# Mutating a minibinder against an anti-sigma factor antagonist

The target is an anti-sigma factor antagonist.

Target sequence: MSMKVQTRLVDGVTILDLSGRITLGEGSVTIRDAVRDVLAKGSKKILLNLAEITYIDSSGIGELVSAFTTVKNAGGELKLLNLTKKVHDLLQITKLYTVFDVKDDEASAISSFSK

Starting minibinder: SSRAERRILRKARRVLREGLRRRRRARRRGEPDDAEIGRRAAREVIRILKRNGLSEEVVARLLERLIRRFPVAARYLVEALLEEAEEEEEEEEQ

In silico complex, binder last:
């Protein structure tokens, strides 16, 4: 099983709880579709919860960056929650860590979105 | 300087735009290696950004701007950055 996405809405923030693997193929497409779906429904505050991601590669990192830019181009905000060590290391190595707003606490992440 | 950064960004943007255009044409024709066209363009962009003496902070900022302009290129650019980092590590150990 490559990846699952569960959606929550808390205080105007759409939280996408991701679990499994983000690799070339289904995992990457699932994230892209979920983000597009959220934007199409009018939500522009998106929090990606990565706590249950067990594996990611360069294609998966690329999809996270692409999702970020898609949301930003639509006038929204996308933030990352609970980076795993692998995601953190890949973002540091590629020097893309500063592109993202990274949070390690859900409540503080939710309150950090602009009004 | 910011003039040098703008010049470097314009060159990188032109290379990426042309590479992505060629990739789209190859994809429409059903050619099997359209992704490799994107990867080659991304590698050239990374070379442009890294060979002009820019700090890591400036490189990251220019990459963000390229990805915002060409979101489809994000995975190609990330892959190219990882390849470059692996090559640098191997050279230091030898």
């Amino acid at each position: 099983m490559s990846m699952k996405v569960q959606t929550r809405l808390v205080d105007g923030v759409t939280i996408l709880d991701l679990s499994g693997r983000i690799t070339l193929g289904e995992g990457s497409v699932t994230i892209r579709d979920a983000v597009r779906d959220v934007l199409a429904k009018g939500s522009k505050k998106i929090l990606l919860n990565l706590a249950e991601i067990t594996y990611i590669d360069s294609s998966g990192i690329g999809e996270l960056v692409s999702a970020f830019t898609t949301v930003k181009n639509a006038g929204g905000e996308l933030k990352l929650l609970n980076l795993t060590k692998k995601v953190h290391d890949l973002l540091q190595i590629t020097k893309l860590y500063t592109v993202f707003d990274v949070k390690d606490d859900e409540a503080s992440a939710i309150s950090s979105f602009s009004k | 300087s910011s003039r040098a950064e703008r010049r470097i960004l314009r060159k990188a943007r032109r290379v990426l735009r042309e590479g992505l255009r060629r990739r789209r044409r190859a994809r429409r024709r059903g050619e099997p290696d359209d992704a490799e066209i994107g990867r080659r363009a991304a590698r050239e962009v990374i070379r442009i950004l890294k060979r002009n003496g820019l700090s890591e902070e400036v490189v990251a900022r220019l990459l963000e701007r390229l990805i915002r302009r060409f979101p489809v290129a994000a995975r190609y650019l990330v892959e190219a950055l990882l390849e470059e980092a692996e090559e640098e590590e191997e050279e230091e150990e030898q």

Every structure and every change in binding described here is a computational prediction, and none has been checked by measurement.

## Trial 1: I67->T

The calculation disfavors I67->T. The mutation replaces a hydrophobic side chain in the binder's third helix with a smaller, polar one. Neither the starting design nor the mutant has a dependable placement on the target, so contacts cannot explain the difference. The starting design stays.

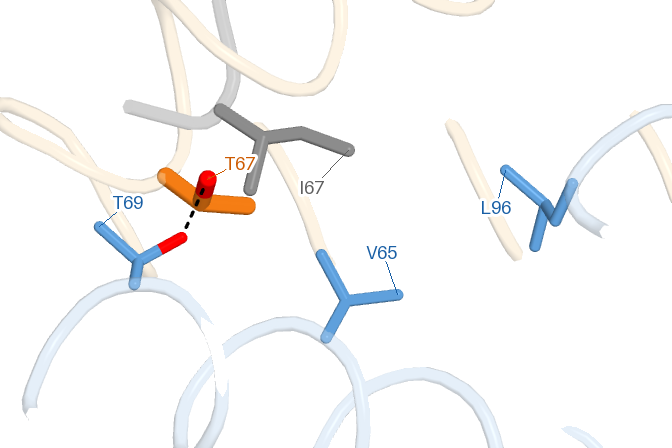
I67->T near target V65, T69 and L96, with the old side chain in gray, the new one in orange and target residues in blue. Each close-up shows one of several predicted models, with close polar atoms joined by dashes; the text counts only contacts that most of the models share.

## Trial 2: E64->D/A85->L

Together, E64->D/A85->L are disfavored. The first shortens an acidic side chain in the binder's third helix, and the second adds hydrophobic bulk to the fourth. The model still cannot settle on how the proteins meet, and neither mutation can be singled out. Both are dropped.

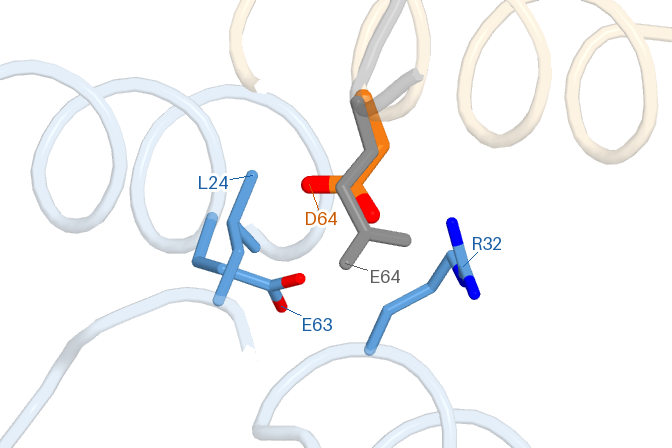
E64->D with target L24, R32 and E63, the old binder overlaid on the new pose.

## Trial 3: V45->T/E79->Q

The calculation strongly favors V45->T/E79->Q. For the first time, the binder takes up a well-defined position on the target. Binder T45, in the second helix, makes no consistent contact, while Q79, in the fourth, rests against target S58 and S59.

Glutamine keeps roughly the shape of glutamate without its charge, which may make it easier to tuck against those serines. With both changes arriving at once, however, this trial cannot divide the credit. The double mutant becomes the best design so far.

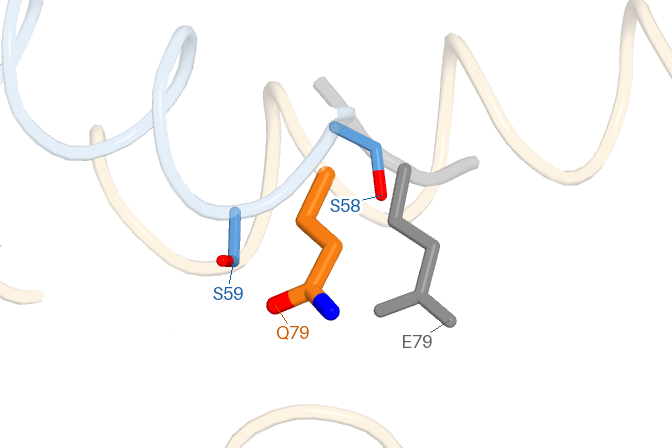
E79->Q beside target S58 and S59.

## Trial 4: R75->F

R75->F is heavily disfavored, and the binder loses its defined placement. In the best design so far, R75 reaches from the fourth helix to lie against target G62, form a salt bridge with E63 and hydrogen-bond to S66. It also sits near the target's positively charged R32.

Phenylalanine removes that possible repulsion, but its ring can make neither the salt bridge nor the hydrogen bond. The polar interactions appear to be worth more than the cost of a nearby like charge.

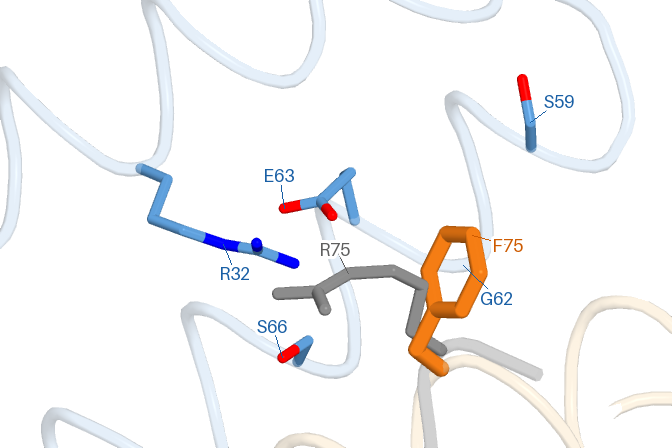
R75->F among target R32, S59, G62, E63 and S66.

## Trial 5: P71->M/R75->S

Predicted binding falls sharply with P71->M/R75->S, and again no reliable complex emerges. Binder P71, at the start of the fourth helix, had nestled against target T69 and T70, with a backbone hydrogen bond to S66.

Methionine gives up proline's rigidity, and serine is too short and uncharged to replace arginine's link to target E63. Either change could be responsible, so the value of P71 itself remains open.

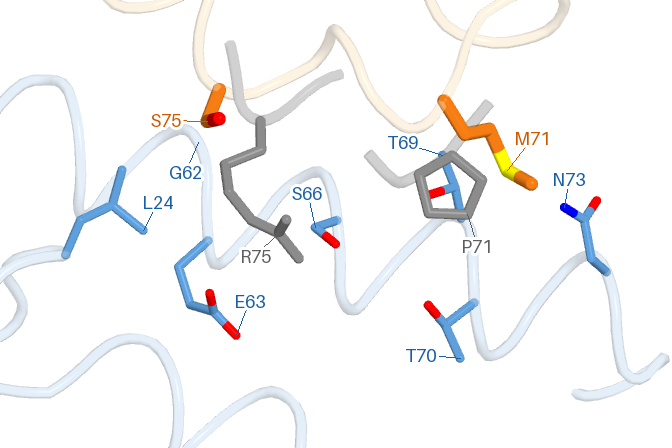
P71->M/R75->S with target L24, G62, E63, S66, T69, T70 and N73.

## Trial 6: Q79->E

The reversal Q79->E is strongly disfavored. Binder Q79 had lain against target S58 and S59, and with glutamate restored, the binder's position becomes uncertain again.

This separates the mutations of trial 3: T45 is still present, and it is not enough without Q79. A plausible reason is that a carboxylate is costly to shield from water against the serines, and target E63 on the same helix may repel it. Q79 stays.

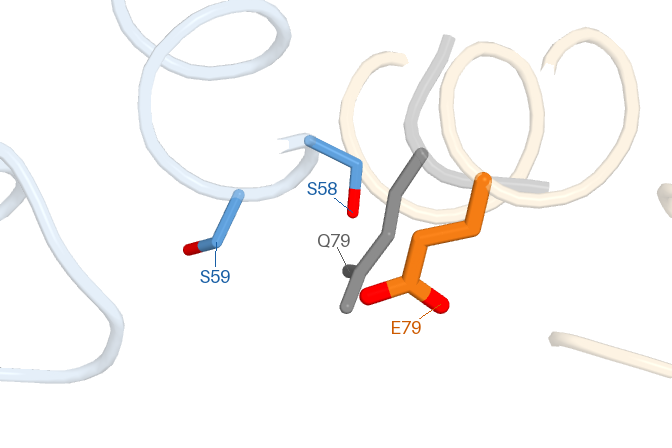
Q79->E next to target S58 and S59.

## Trial 7: L82->V

L82->V is favored by a wide margin. In the binder's fourth helix, L82 had touched target S58, I61, L90, I93 and T94. The shorter valine keeps S58, I61 and L90 and lets go of the other two.

Contacts change elsewhere too. Binder A60 now meets target K95, L81 reaches T94, and E83 settles against S58, while binder I67 loses touch with target L96. The smaller side chain may let the helix seat more comfortably, so that its neighbors gain more than it gives up. V82 joins T45 and Q79 in the best design so far.

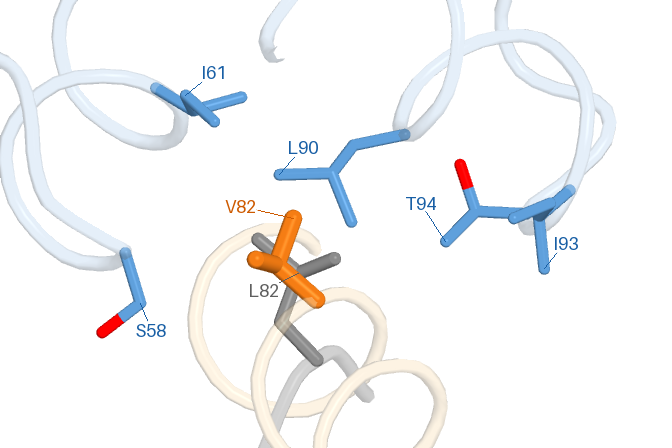
L82->V with target S58, I61, L90, I93 and T94.

## Trial 8: L81->K/A85->T

The calculation comes down hard against L81->K/A85->T. Binder L81 had covered target T94 and L96, and A85, a turn further along the helix, had only grazed L90, I93 and T94. The mutant has no trustworthy docked position.

Both changes bring polar groups to a largely hydrophobic patch, and lysine adds a charge. That is a likely mismatch, although the pair does not reveal how much each contributes.

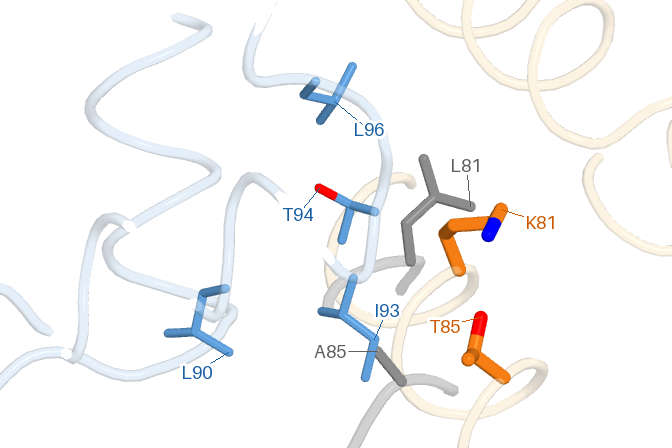
L81->K/A85->T facing target L90, I93, T94 and L96.

## Trial 9: E64->I

E64->I is strongly disfavored. Binder E64 had touched target V99. Isoleucine keeps that contact and adds F68 and T69, but the whole binder shifts.

Binder I67 now leans on target V65 and T69, and binder R68 also meets T69. In exchange, the backbone hydrogen bond between I67 and T69 disappears, as do the contacts of binder A35 with target L24 and binder A60 with target K95. The new hydrophobic contacts seem to draw the third helix into an arrangement that suits the rest of the interface less well.

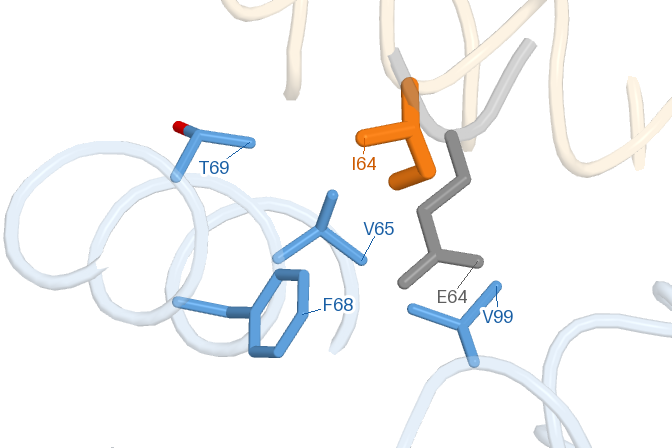
E64->I with target V65, F68, T69 and V99, the old binder overlaid on the new pose.

## Trial 10: A85->T

On its own, A85->T is heavily disfavored, leaving the binder without a clear placement. The original alanine makes only glancing contact with target L90, I93 and T94.

Light contact need not mean spare room. Threonine's branch and hydroxyl may fit poorly here while the rest of the helix is seated as it is. This mutation alone could account for the lost placement in trial 8, so that trial says little about K81.

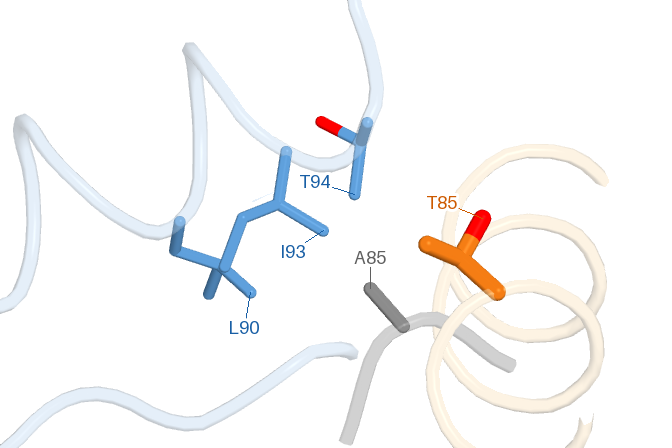
A85->T near target L90, I93 and T94.

## Trial 11: R75->Y/V82->I

R75->Y/V82->I is disfavored by a large margin, though the binder still docks. Its Y75 lies against target S59, G62 and E63, without arginine's salt bridge to E63 or hydrogen bond to S66. Its I82 touches the same target residues as valine did: S58, I61 and L90. Binder A35 loses target L24.

The missing polar interactions are the most visible cost, echoing the phenylalanine result, but the extra bulk at position 82 could also contribute.

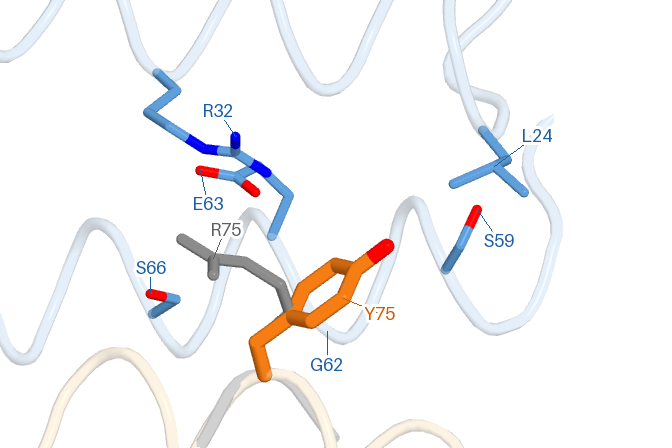
R75->Y among target L24, R32, S59, G62, E63 and S66.

## Trial 12: R69->E

The charge reversal R69->E is strongly disfavored, and the predicted complex becomes unreliable. Binder R69, at the end of the third helix, had a backbone hydrogen bond to target N73.

Glutamate has the same backbone, so that contact does not explain the result. A negative charge at a helix's C-terminal end is generally destabilizing, which might disturb the turn into the fourth helix.

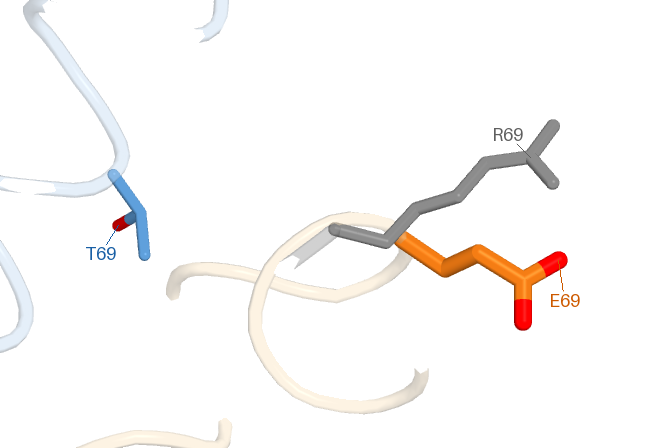
R69->E near target T69.

## Trial 13: A4->L

A4->L also draws a large penalty from the calculation. Binder A4 sits early in the first helix and has no lasting contact with the target, yet with leucine there the binder can no longer be placed with confidence. The contacts offer no explanation.

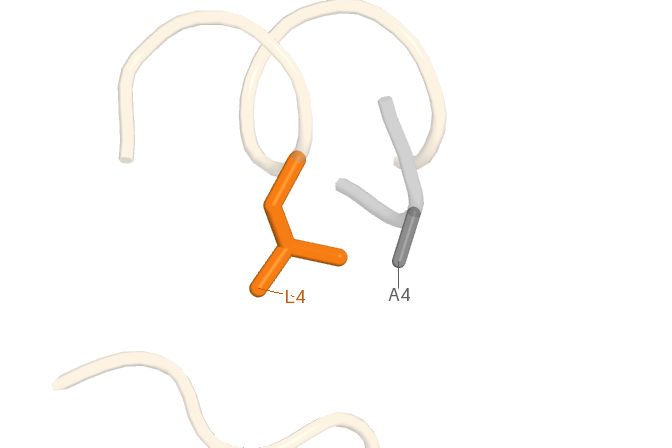
A4->L, with no target residue close enough to be drawn.

## Trial 14: R75->K/E86->L

The pair R75->K/E86->L is strongly disfavored. Binder K75 keeps the contact with target G62 and the salt bridge to E63, but loses the hydrogen bond to S66. Binder E86 had just brushed target K86 and L90, whereas leucine sits against L90 alone. The contact between binder A35 and target L24 is gone.

Arginine's broad tip may serve E63 and S66 together better than lysine's single amino group can. Removing a negative charge near target K86 could also hurt, and this trial cannot separate the two effects.

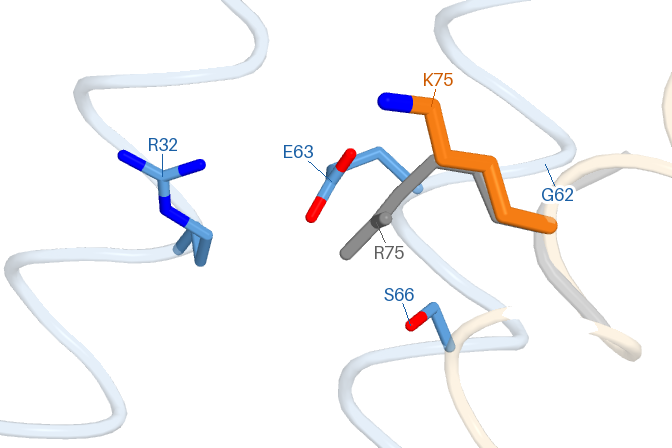
R75->K with target R32, G62, E63 and S66.

## Trial 15: V78->A/A85->T

The calculation disfavors V78->A/A85->T. Binder V78 had fitted among target I61, G62, V65 and L96, and alanine reaches only V65. Binder T85 now rests on target I93 and T94, while binder R75 presses closer to target S66 and binder V82 gains T94.

The binder loses its backbone hydrogen bonds from I67 to target T69 and from R69 to target N73, along with A35's contact with target L24. Still, it stays docked, and the penalty is smaller than for A85->T alone. Trimming position 78 may let the helix adjust to the threonine, at the price of a poorly filled hydrophobic patch.

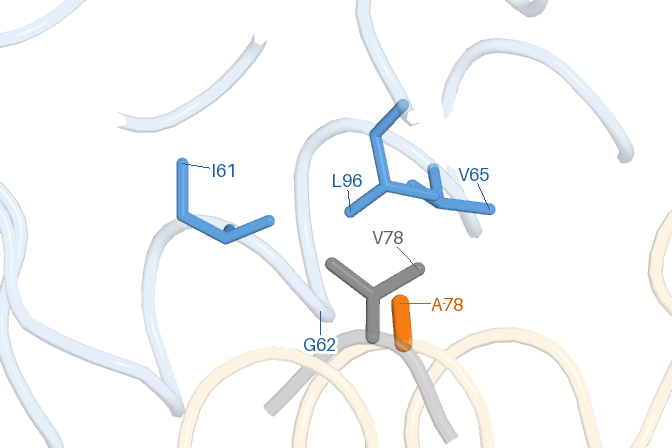
V78->A among target I61, G62, V65 and L96.

## Trial 16: R40->A/A42->G

R40->A/A42->G is heavily disfavored. Both positions lie in the binder's second helix, and neither holds a consistent target contact before or after. The only contact lost is between binder A35, on that same helix, and target L24.

Glycine tends to weaken helices, so an indirect effect through the binder's fold is possible, but the contacts do not account for so large a drop.

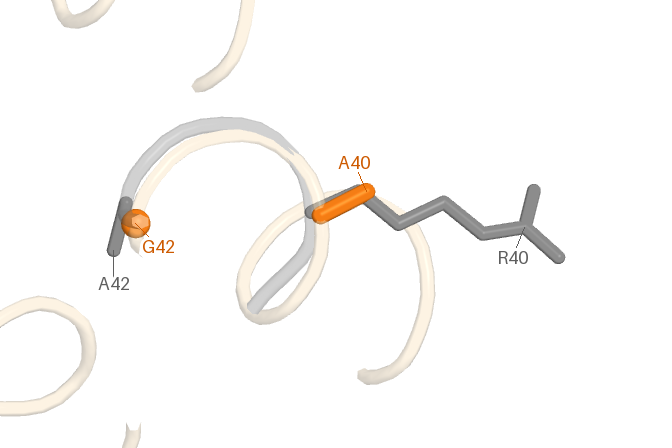
R40->A/A42->G, with no target residue near enough to be drawn.

## Trial 17: P32->D/E64->I

With P32->D/E64->I, predicted binding is again much weaker. Binder position 32 lies in a loop and stays clear of the target with either residue. Binder I64 touches target T69 as well as V99.

The binder shifts as in trial 9, with the same gains and losses elsewhere, including the broken backbone hydrogen bond from its I67 to target T69. The repeated pattern points to I64, and the loop change does not rescue it.

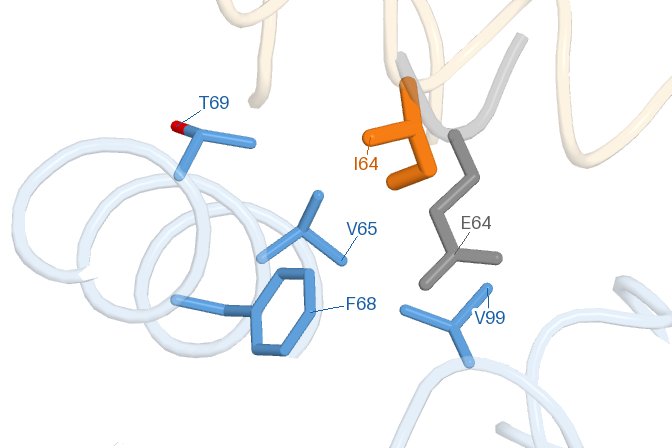
E64->I beside target V65, F68, T69 and V99, the old binder superimposed on the new pose.

## Trial 18: E64->I/L81->K

The calculation strongly disfavors E64->I/L81->K. Binder I64 contacts target F68, T69 and V99. Binder K81 still touches target T94 and now hydrogen-bonds to its backbone, but gives up leucine's contact with L96.

The pose moves once more. Binder I67 and R68 lean on target T69, and R68 also reaches target K72. The binder loses its contacts with target L24 and K95 through A35 and A60, and I67's backbone hydrogen bond. Since I64 alone causes a similar shift, lysine's own effect is unclear.

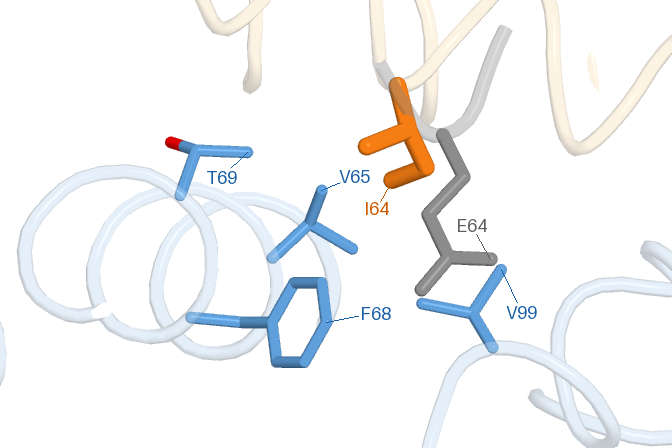
E64->I near target V65, F68, T69 and V99, the old binder laid over the new pose.

## Trial 19: R75->Y/E83->Q

R75->Y/E83->Q is disfavored by a wide margin. Binder Q83 preserves glutamate's contact and hydrogen bond with target S58. Binder Y75 again lies against target S59, G62 and E63 without the salt bridge or the bond to S66, and binder A35 loses target L24.

Tyrosine has now fared badly alongside two different mutations, each of which keeps its local contacts. That makes the loss of arginine the likeliest shared cause.

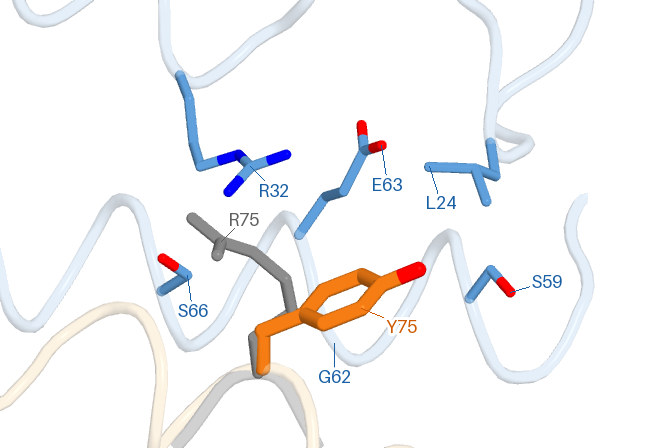
R75->Y with target L24, R32, S59, G62, E63 and S66.

## What this target wants from a binder

The best design overall comes from trial 7 and carries V45->T/E79->Q/L82->V. The calculation favors it strongly over the start and places it confidently on the target.

Final minibinder: SSRAERRILRKARRVLREGLRRRRRARRRGEPDDAEIGRRAARETIRILKRNGLSEEVVARLLERLIRRFPVAARYLVQALVEEAEEEEEEEEQ

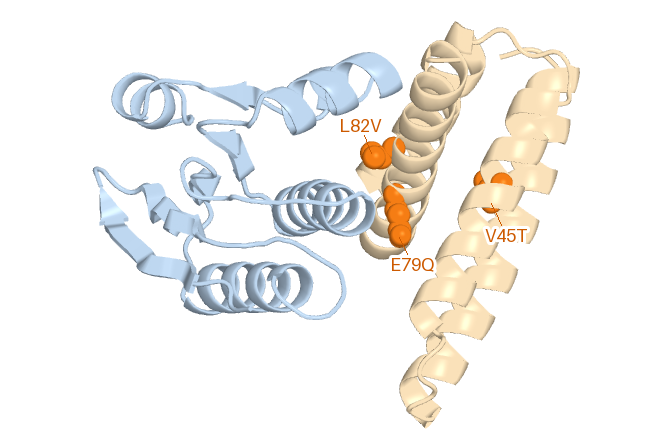
The final complex, with the target in pale blue, the binder in pale orange and the side chains that differ from the start as orange spheres.

The predictions favor an interface centered on the binder's fourth helix, with polar and hydrophobic sides. On the polar side, they favor arginine at binder position 75, linking target E63 and S66 despite the nearby R32. Position 79 does better with neutral glutamine than with glutamate against target S58 and S59, and binder E83 adds a hydrogen bond to S58.

On the hydrophobic side, binder V78, L81 and V82 cover the patch around target I61, V65, L90 and L96. Fit appears to matter more than bulk: valine is clearly favored over leucine at position 82, and alanine over threonine at 85.

The binder's third helix and the turn after it supply further support. Its E56 forms a salt bridge with target K95, and its R68 hydrogen-bonds to the backbone of target T98. Binder I67, R69 and P71 make backbone hydrogen bonds with target T69, N73 and S66, respectively.

The calculations argue against replacing binder R75, against glutamate at 69 or 79, and against isoleucine at 64, which adds contacts but displaces the binder. They also advise care away from the interface, where changes in the binder's first two helices bring large predicted losses at positions that make no steady contact with the target.